The target was an NlpC/P60 domain-containing protein from Haematobacter.

Target sequence: MSAWWADYIGVEYGEEPGKFTCWSLVRQVYADQLGIDLPVYGEIEASDLLRVARAMDAGQASDGWIEVMEPREYDVILMRAPRGNGRVVHVGVVAGGGCLHVEQSTATCLVPLQHFSVAGRIKGFRRKSDEQTGNG

Starting minibinder sequence: MRRKMTREELIERYLKAHAKLVKRFDKLMKVVGNPNATLEELRRAFKRFYRAYKAMLQVIAEYNGGDPEDVRLGDEEADFNFYLKKFLKNQ

This is the structural model for those sequences.
């Protein structure tokens, strides 16, 4: 059970150093585990999830996101508000077959993808193309 | 006791709680997939799963200096009834 995701557990939600927003957690995972520096997609990390979703839906920019149907380790999980409209308002990362994420009311935790707290919110999965990871 | 949990204590307790959550989730999914499962079996499996998730979050809350009793998942019965409706639709 030695898992790369354990080092993130318990880190609180926040924009200050030593805390994560939902996107900055994903960025840290990619930097630490994959050596990939994901863009901030704006000047205020926590407020730019619409830009994150747009970049991932555009797909073929130099950052290389593709939509995938079957989640795989490190895929980004796009989520909508609970019982809200269809807009992306939250993100996580696939870890150990689950969703590693942080929300404002909780700290960083890992839950199964079918968990009631995330399953109805998942809008889709996005995978970073190999051209950014394979030879850096 | 208000002593601060160390990072090592957090990870040990979290991994144990997470393993229990995954086990209870796997059991719940097996009951959901069993056409012969009774409503009582489904409710029991859901309840154990729901409580394991709360317990896992309580470990984190304690690490962060919060009150574990403030951890809220919503209404267990309402959440169960939501899953029950989905289960009946898929039967």
């Amino acid at each position: 059970m030695s898992a790369w995701w354990a080092d993130y557990i318990g880190v609180e939600y926040g924009e200050e150093p030593g805390k994560f927003t939902c996107w900055s957690l994903v960025r840290q995972v990619y930097a630490d585990q994959l050596g990939i520096d994901l863009p901030v997609y704006g000047e205020i990390e926590a407020s730019d999830l619409l830009r994150v979703a747009r970049a991932m839906d555009a797909g073929q920019a130099s950052d290389g996101w593709i939509e995938v149907m079957e989640p795989r380790e490190y895929d980004v999980i796009l989520m909508r508000a609970p019982r809200g409209n269809g807009r992306v308002v939250h993100v996580g990362v696939v870890a150990g077959g689950g969703c590693l994420h942080v929300e404002q009311s909780t700290a960083t935790c890992l839950v199964p993808l079918q968990h009631f707290s995330v399953a109805g919110r998942i809008k889709g999965f996005r995978r970073k193309s190999d051209e950014q990871t394979g030879n850096g | 006791m208000r002593r601060k949990m160390t990072r090592e204590e957090l990870i040990e307790r979290y991994l144990k709680a997470h393993a229990k959550l995954v086990k209870r989730f796997d059991k719940l999914m097996k009951v959901v997939g069993n056409p012969n499962a009774t409503l009582e079996e489904l409710r029991r499996a859901f309840k154990r799963f729901y409580r394991a998730y709360k317990a896992m979050l309580q470990v984190i809350a304690e690490y962060n200096g919060g009150d574990p009793e403030d951890v809220r998942l919503g209404d267990e019965e309402a959440d169960f009834n939501f899953y029950l409706k989905k289960f009946l639709k898929n039967q």

All structures and binding outcomes were predicted by computation, and none was measured.

## Trial 1: R7V/Y14L

R7V/Y14L pushed predicted binding sharply downward. On the binder's first helix, R7 had hydrogen-bonded to the target backbone at A6, D7 and I9, while Y14 had bonded to the backbone of target L110 and rested against W5 and I9. Valine and leucine side chains cannot form such bonds, which may explain why the variant had no reliable bound structure.

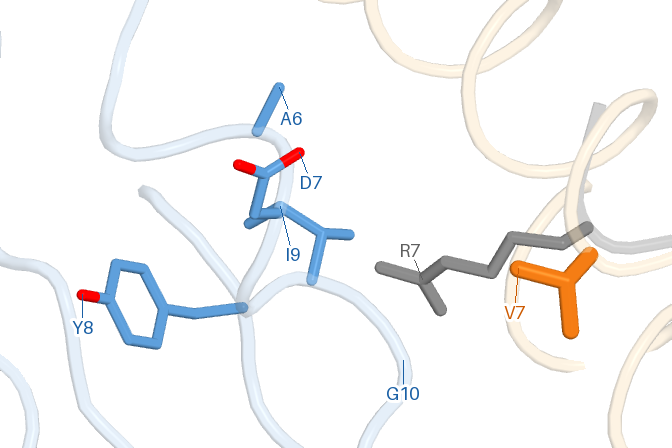
Binder edit R7V near target A6, D7 and I9, with the old side chain gray, the new one orange and target residues blue. Only one of the repeated predictions is pictured each time, with dashes for its possible hydrogen bonds; only those that persist from model to model count as bonds in the text.

## Trial 2: R7E/H18E/Y83W

Relative to the starting design, R7E/H18E/Y83W was predicted to strongly disfavor complex formation. Its placement was uncertain, leaving only the old contacts as a guide. Glutamate could not replace binder R7 as a hydrogen-bond donor, and probably suited the nonpolar site of H18, against target W5 and L110, poorly. Y83W removed the hydroxyl that had reached the backbone of target F116.

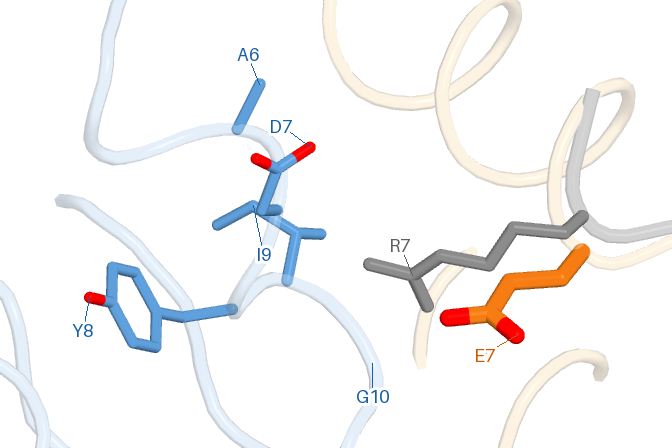
R7E, overlaid on the earlier pose, near target A6 through G10.

## Trial 3: K23R/R24E/L84Y

With K23R/R24E/L84Y applied, predicted binding was roughly maintained. None of these binder positions touched the target consistently before or after, which probably explains why even a charge reversal was tolerated. Elsewhere, binder I11 gained contact with target A6, and binder H18 lost target W5. The edits were not kept.

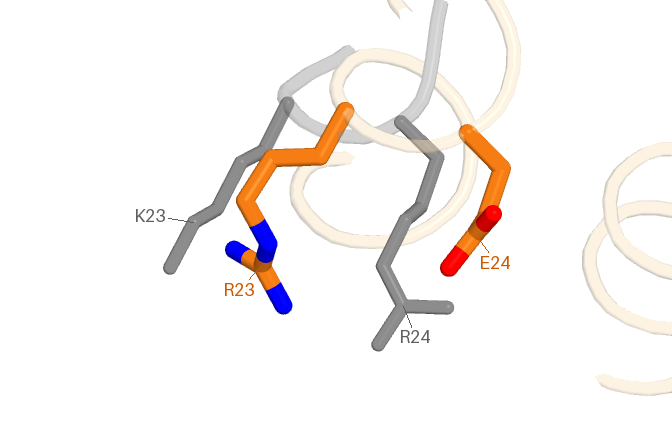
K23R and R24E, with no target residue close enough to draw.

## Trial 4: L15N/F25T/Y83W

Under L15N/F25T/Y83W, the interface was expected to become weaker, and no dependable arrangement emerged. Binder L15 had lain against target W5, and binder F25 against target P112 and Q114. Small polar replacements plausibly covered these surfaces less well, but their effect could not be separated from the loss of the binder's Y83 hydroxyl.

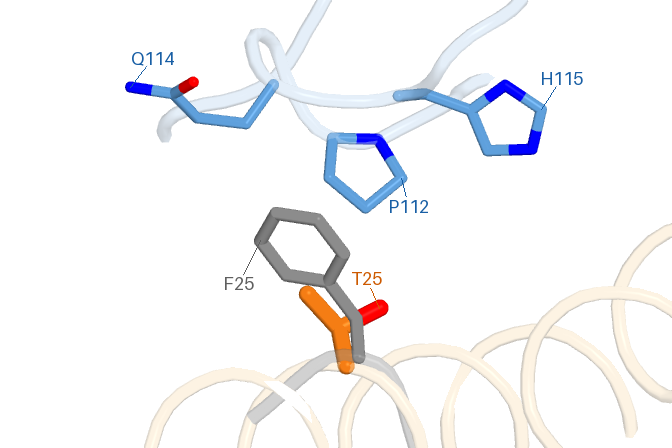
F25T, overlaid on the earlier pose, near target P112, Q114 and H115.

## Trial 5: F49T/L57M/Y63L

The F49T/L57M/Y63L variant looked like a far better binder in the predictions and became the best design so far. All the edits lay on the second helix. T49 gave up phenylalanine's contacts with target H115 and F116, the flexible M57 reached target T106 instead of C109, and position 63 remained peripheral, near target G10.

Elsewhere, binder I11, F25 and F82 gained contact with target I9, H115 and F116, respectively, while binder R7 lost its bond to target A6 and binder I60 eased off target I9. The helices may have settled into a better fit, but no single edit could be credited.

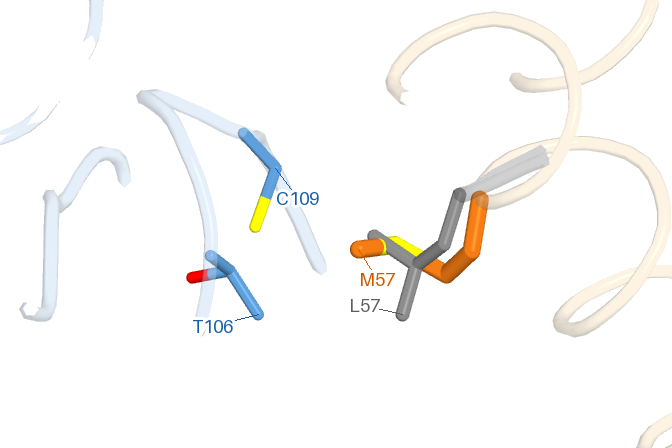
L57M beside target T106 and C109.

## Trial 6: L15I/Y83F

After L15I/Y83F, the binder was predicted to bind much more loosely. I15 still met target W5, but F83 lost tyrosine's bonds to the backbone of target Q114 and F116, along with its packing. Binder D79 and F82 also left target F116, and binder H18 left target W5. This suggested that the hydroxyl anchored the third helix, although L15I may have contributed.

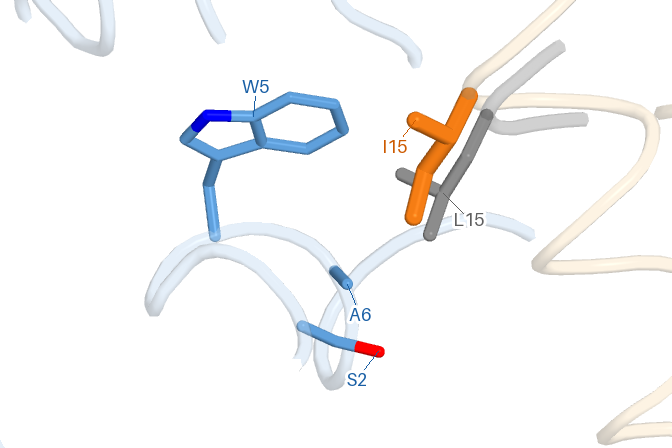
L15I beside target S2, W5 and A6.

## Trial 7: L21N/F25Y/I60L

L21N/F25Y/I60L drove computed binding steeply downward. Y25 added a bond to the backbone of target Q114, and L60 settled against target C109. However, the polar N21 only grazed target P112, and binder M57 lost target T106. Poorer nonpolar coverage of the proline may have outweighed the new contacts.

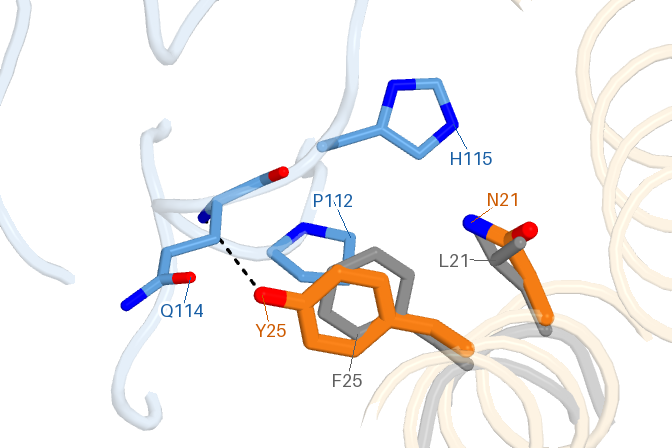
F25Y and L21N beside target P112, Q114 and H115.

## Trial 8: R7N/Y14F

Relative to the best design so far, R7N/Y14F was predicted to greatly disfavor association. F14 preserved ring packing against target W5 and I9 but lost the bond to L110, and the shorter N7 no longer reached the backbone of target D7 and I9. Packing apparently could not replace these bonds, even with binder L63 now against target I9 and G10.

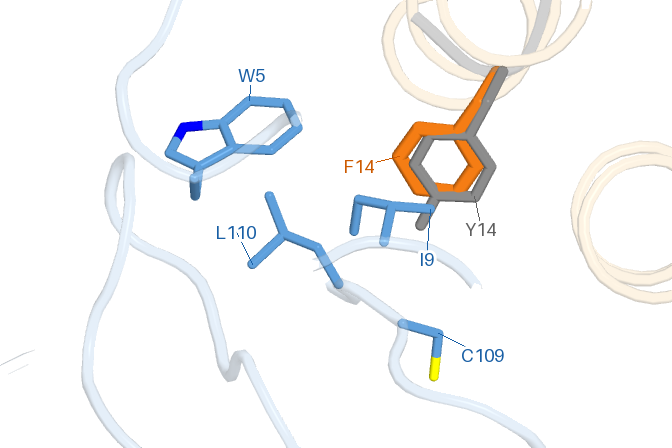
Y14F beside target W5, I9, C109 and L110.

## Trial 9: Y53N/D79I/F82I

With Y53N/D79I/F82I applied, modelled binding was greatly reduced. Binder Y53 had spanned target V111, H115 and F116, whereas N53 engaged only H115, albeit with a hydrogen bond. I79 stayed against target F116, but I82 merely brushed it and lost A119 and G120. Binder Y50 also left F116, so a thinner aromatic enclosure around that target ring was a likely cause.

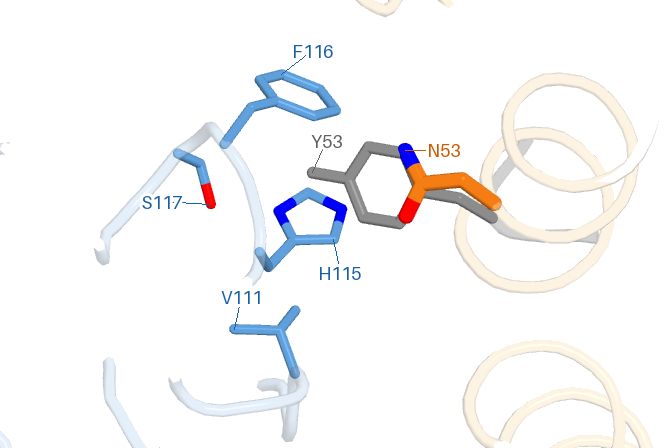
Y53N beside target V111, H115, F116 and S117.

## Trial 10: L21I/F82S/Y83K

Under L21I/F82S/Y83K, the interface was predicted to become far weaker, and the binder could not be placed reliably. Serine and lysine removed the third-helix rings that had met target F116, a plausible cause. The effect of the differently branched I21, where leucine had covered target P112, remained unresolved.

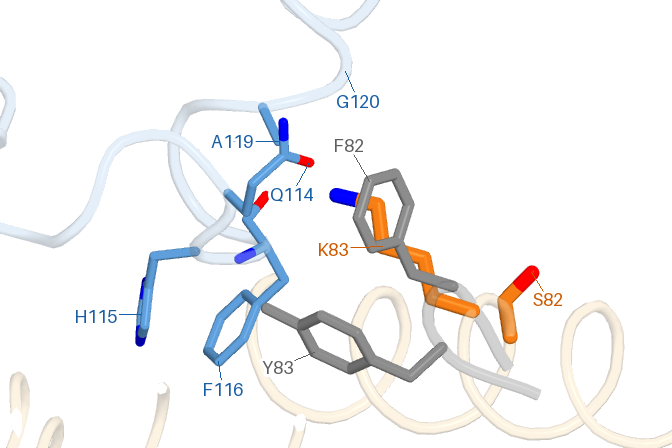
Y83K and F82S, overlaid on the earlier pose, near target Q114, F116, A119 and G120.

## Trial 11: R7N/M56F

The R7N/M56F variant was modelled as a much worse binder, with no trustworthy bound structure. Asparagine was probably again too short to reach target D7 and I9. Binder M56 had only skimmed target L110 and V111, and whether a rigid ring could fit there was not established.

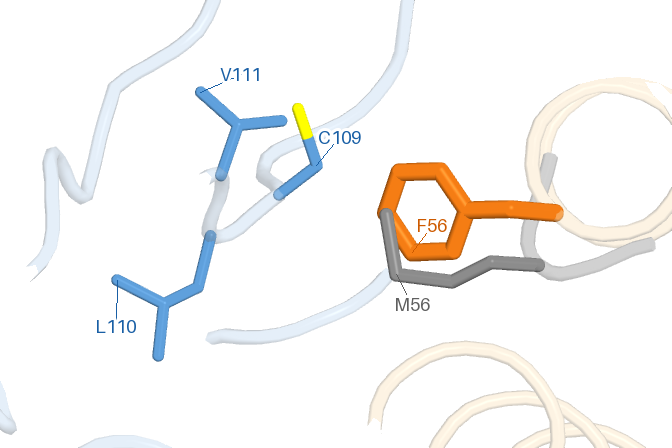
M56F near target C109, L110 and V111.

## Trial 12: Y14H/M57K

After Y14H/M57K, the binder was expected to bind far more loosely, and its new contacts were uncertain. Histidine probably lacked tyrosine's reach to the backbone of target L110. Lysine introduced a charge where methionine had lain against target T106, and burying it could have been costly.

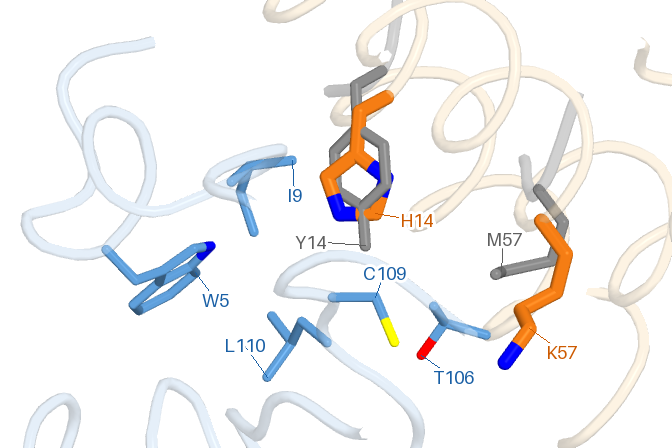
Y14H and M57K near target W5, I9, T106, C109 and L110.

## Trial 13: R7H/F25M/K86S

R7H/F25M/K86S moved predicted binding downward. H7 lost arginine's bonds to target D7 and I9, a likely contributor, since M25 retained target P112, Q114 and H115 and position 86 stayed off the interface. Binder F82 also lost target F116 and A119, and binder Y83 lost its bond to target Q114.

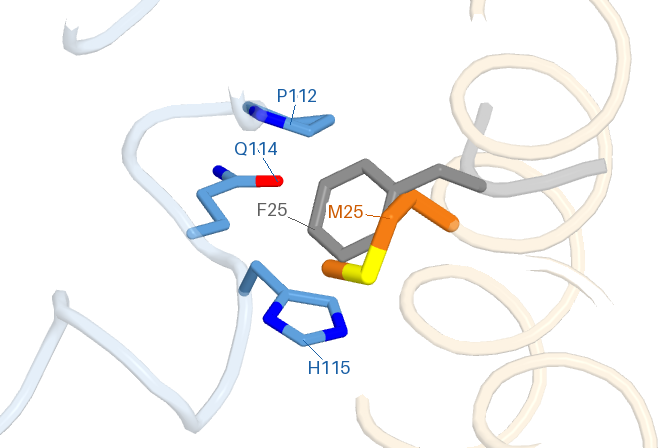
F25M beside target P112, Q114 and H115.

## Trial 14: I11L/Y50K

Compared with the best design so far, I11L/Y50K was computed to strongly disfavor complex formation. L11 preserved contact with target I9, whereas K50 lost tyrosine's packing against target F116. This pointed to the value of an aromatic face at binder position 50, though the edits were not tested separately.

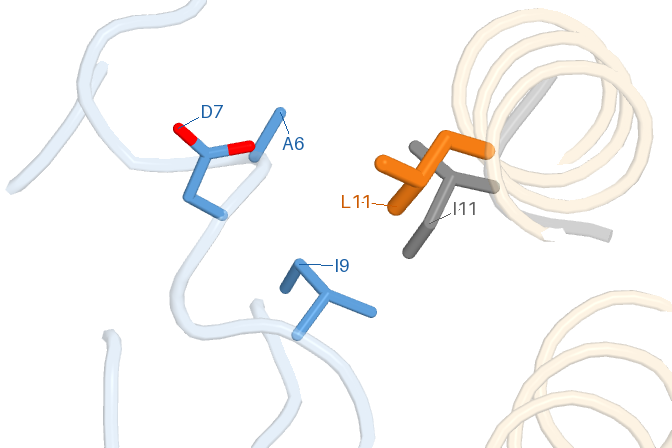
I11L beside target A6, D7 and I9.

## Trial 15: H18I/N64H/Y83V

With H18I/N64H/Y83V applied, predicted binding was severely reduced, and the binder's position was unclear. Binder N64 had bonded to the backbone of target G10 and touched E12, a geometry that histidine might not reproduce. The other edits removed rings facing target W5, L110 and F116, along with the binder's Y83 hydroxyl, so several causes were possible.

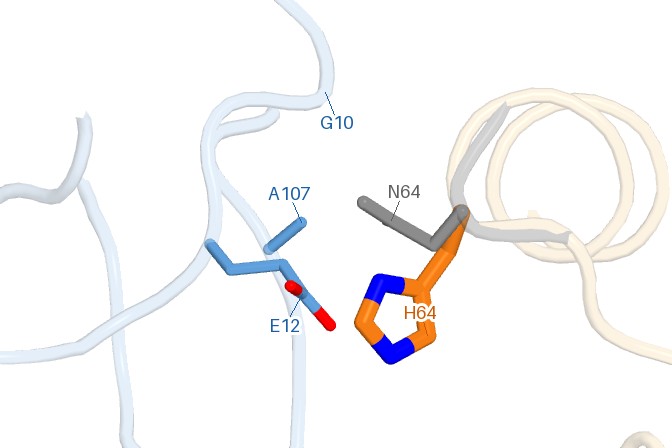
N64H, overlaid on the earlier pose, near target G10, E12 and A107.

## Trial 16: Y14Q/L21A/L63F

Under Y14Q/L21A/L63F, the modelled interface became much weaker and had no well-defined arrangement. Glutamine removed the ring facing target W5 and I9, and alanine offered little surface to target P112. These losses seemed likelier causes than the added bulk at the binder's peripheral position 63.

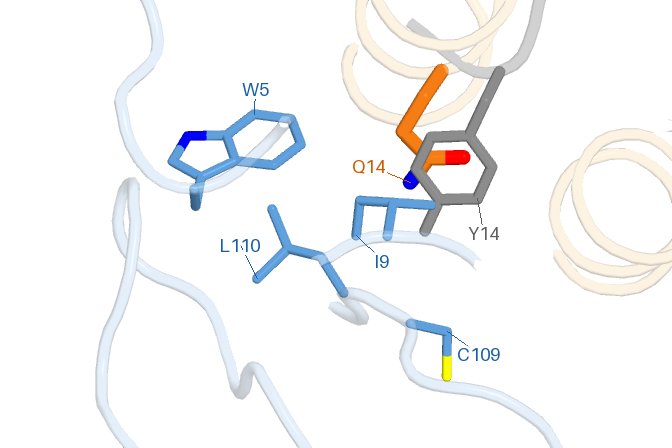
Y14Q near target W5, I9, C109 and L110.

## Trial 17: F25H/L63Y

The F25H/L63Y variant looked like a better binder in the predictions and became the best design so far. H25 kept contact with target P112, Q114 and H115, and its polar ring may have suited that partly polar patch. L63Y restored the starting tyrosine, which only grazed target G10. Binder R7 regained its bond to target A6, and binder I60 replaced I11 against target I9. These modest shifts did not reveal which edit helped.

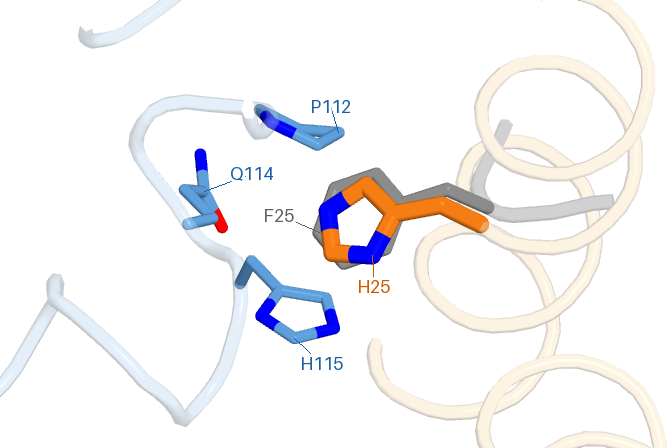
F25H beside target P112, Q114 and H115.

## Trial 18: L21H/M29T/Y53Q

After L21H/M29T/Y53Q, the binder was predicted to bind more loosely. H21 still met target P112, but the shorter T29 lost target Q114. Q53 bonded to target H115 and retained F116 while losing V111. Binder F46, F82 and Y83 also lost contacts with target F116, G120 and Q114, respectively. A new hydrogen bond again appeared insufficient to offset lost packing.

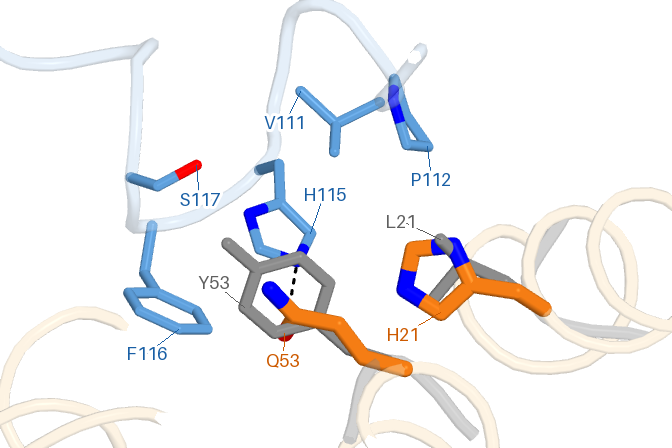
Y53Q and L21H beside target V111, P112, H115 and F116.

## Final design and target preferences

The best design overall came from trial 17. It differed from the start by F25H/F49T/L57M and was predicted to bind far better, with a confidently modelled interface.

Final sequence: MRRKMTREELIERYLKAHAKLVKRHDKLMKVVGNPNATLEELRRAFKRTYRAYKAMMQVIAEYNGGDPEDVRLGDEEADFNFYLKKFLKNQ

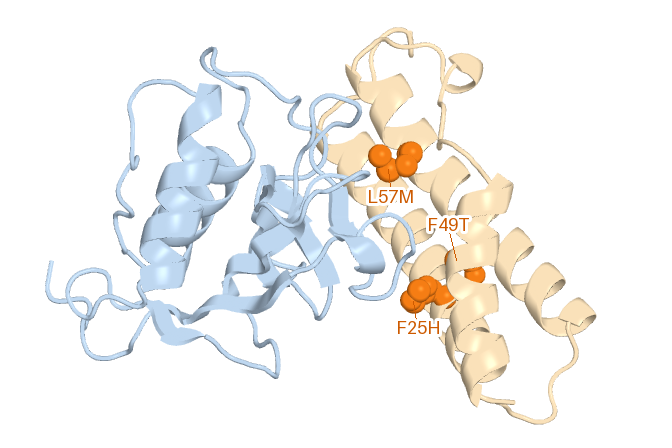
The final complex, with the target pale blue, the binder pale orange and side chains that differ from the start as orange spheres.

The predictions favored binder side chains able to hydrogen-bond to the target backbone: a long donor at R7, tyrosine hydroxyls at Y14 and Y83 and, less certainly, an amide at N64. They also favored an aromatic enclosure of target F116, supplied by binder F46, Y50, Y53, F82 and Y83, although the ring at position 49 was dispensable. Supporting packing came from binder L15 and H18 against target W5, binder L21 and H25 against target P112, and the nonpolar binder M57 and I60 against target C109.

Because edits came in groups, these preferences remained inferences. The predictions argued against shortening the binder's R7, removing its anchoring hydroxyls, placing charges at its nonpolar contacts, or trading broad packing for an extra hydrogen bond.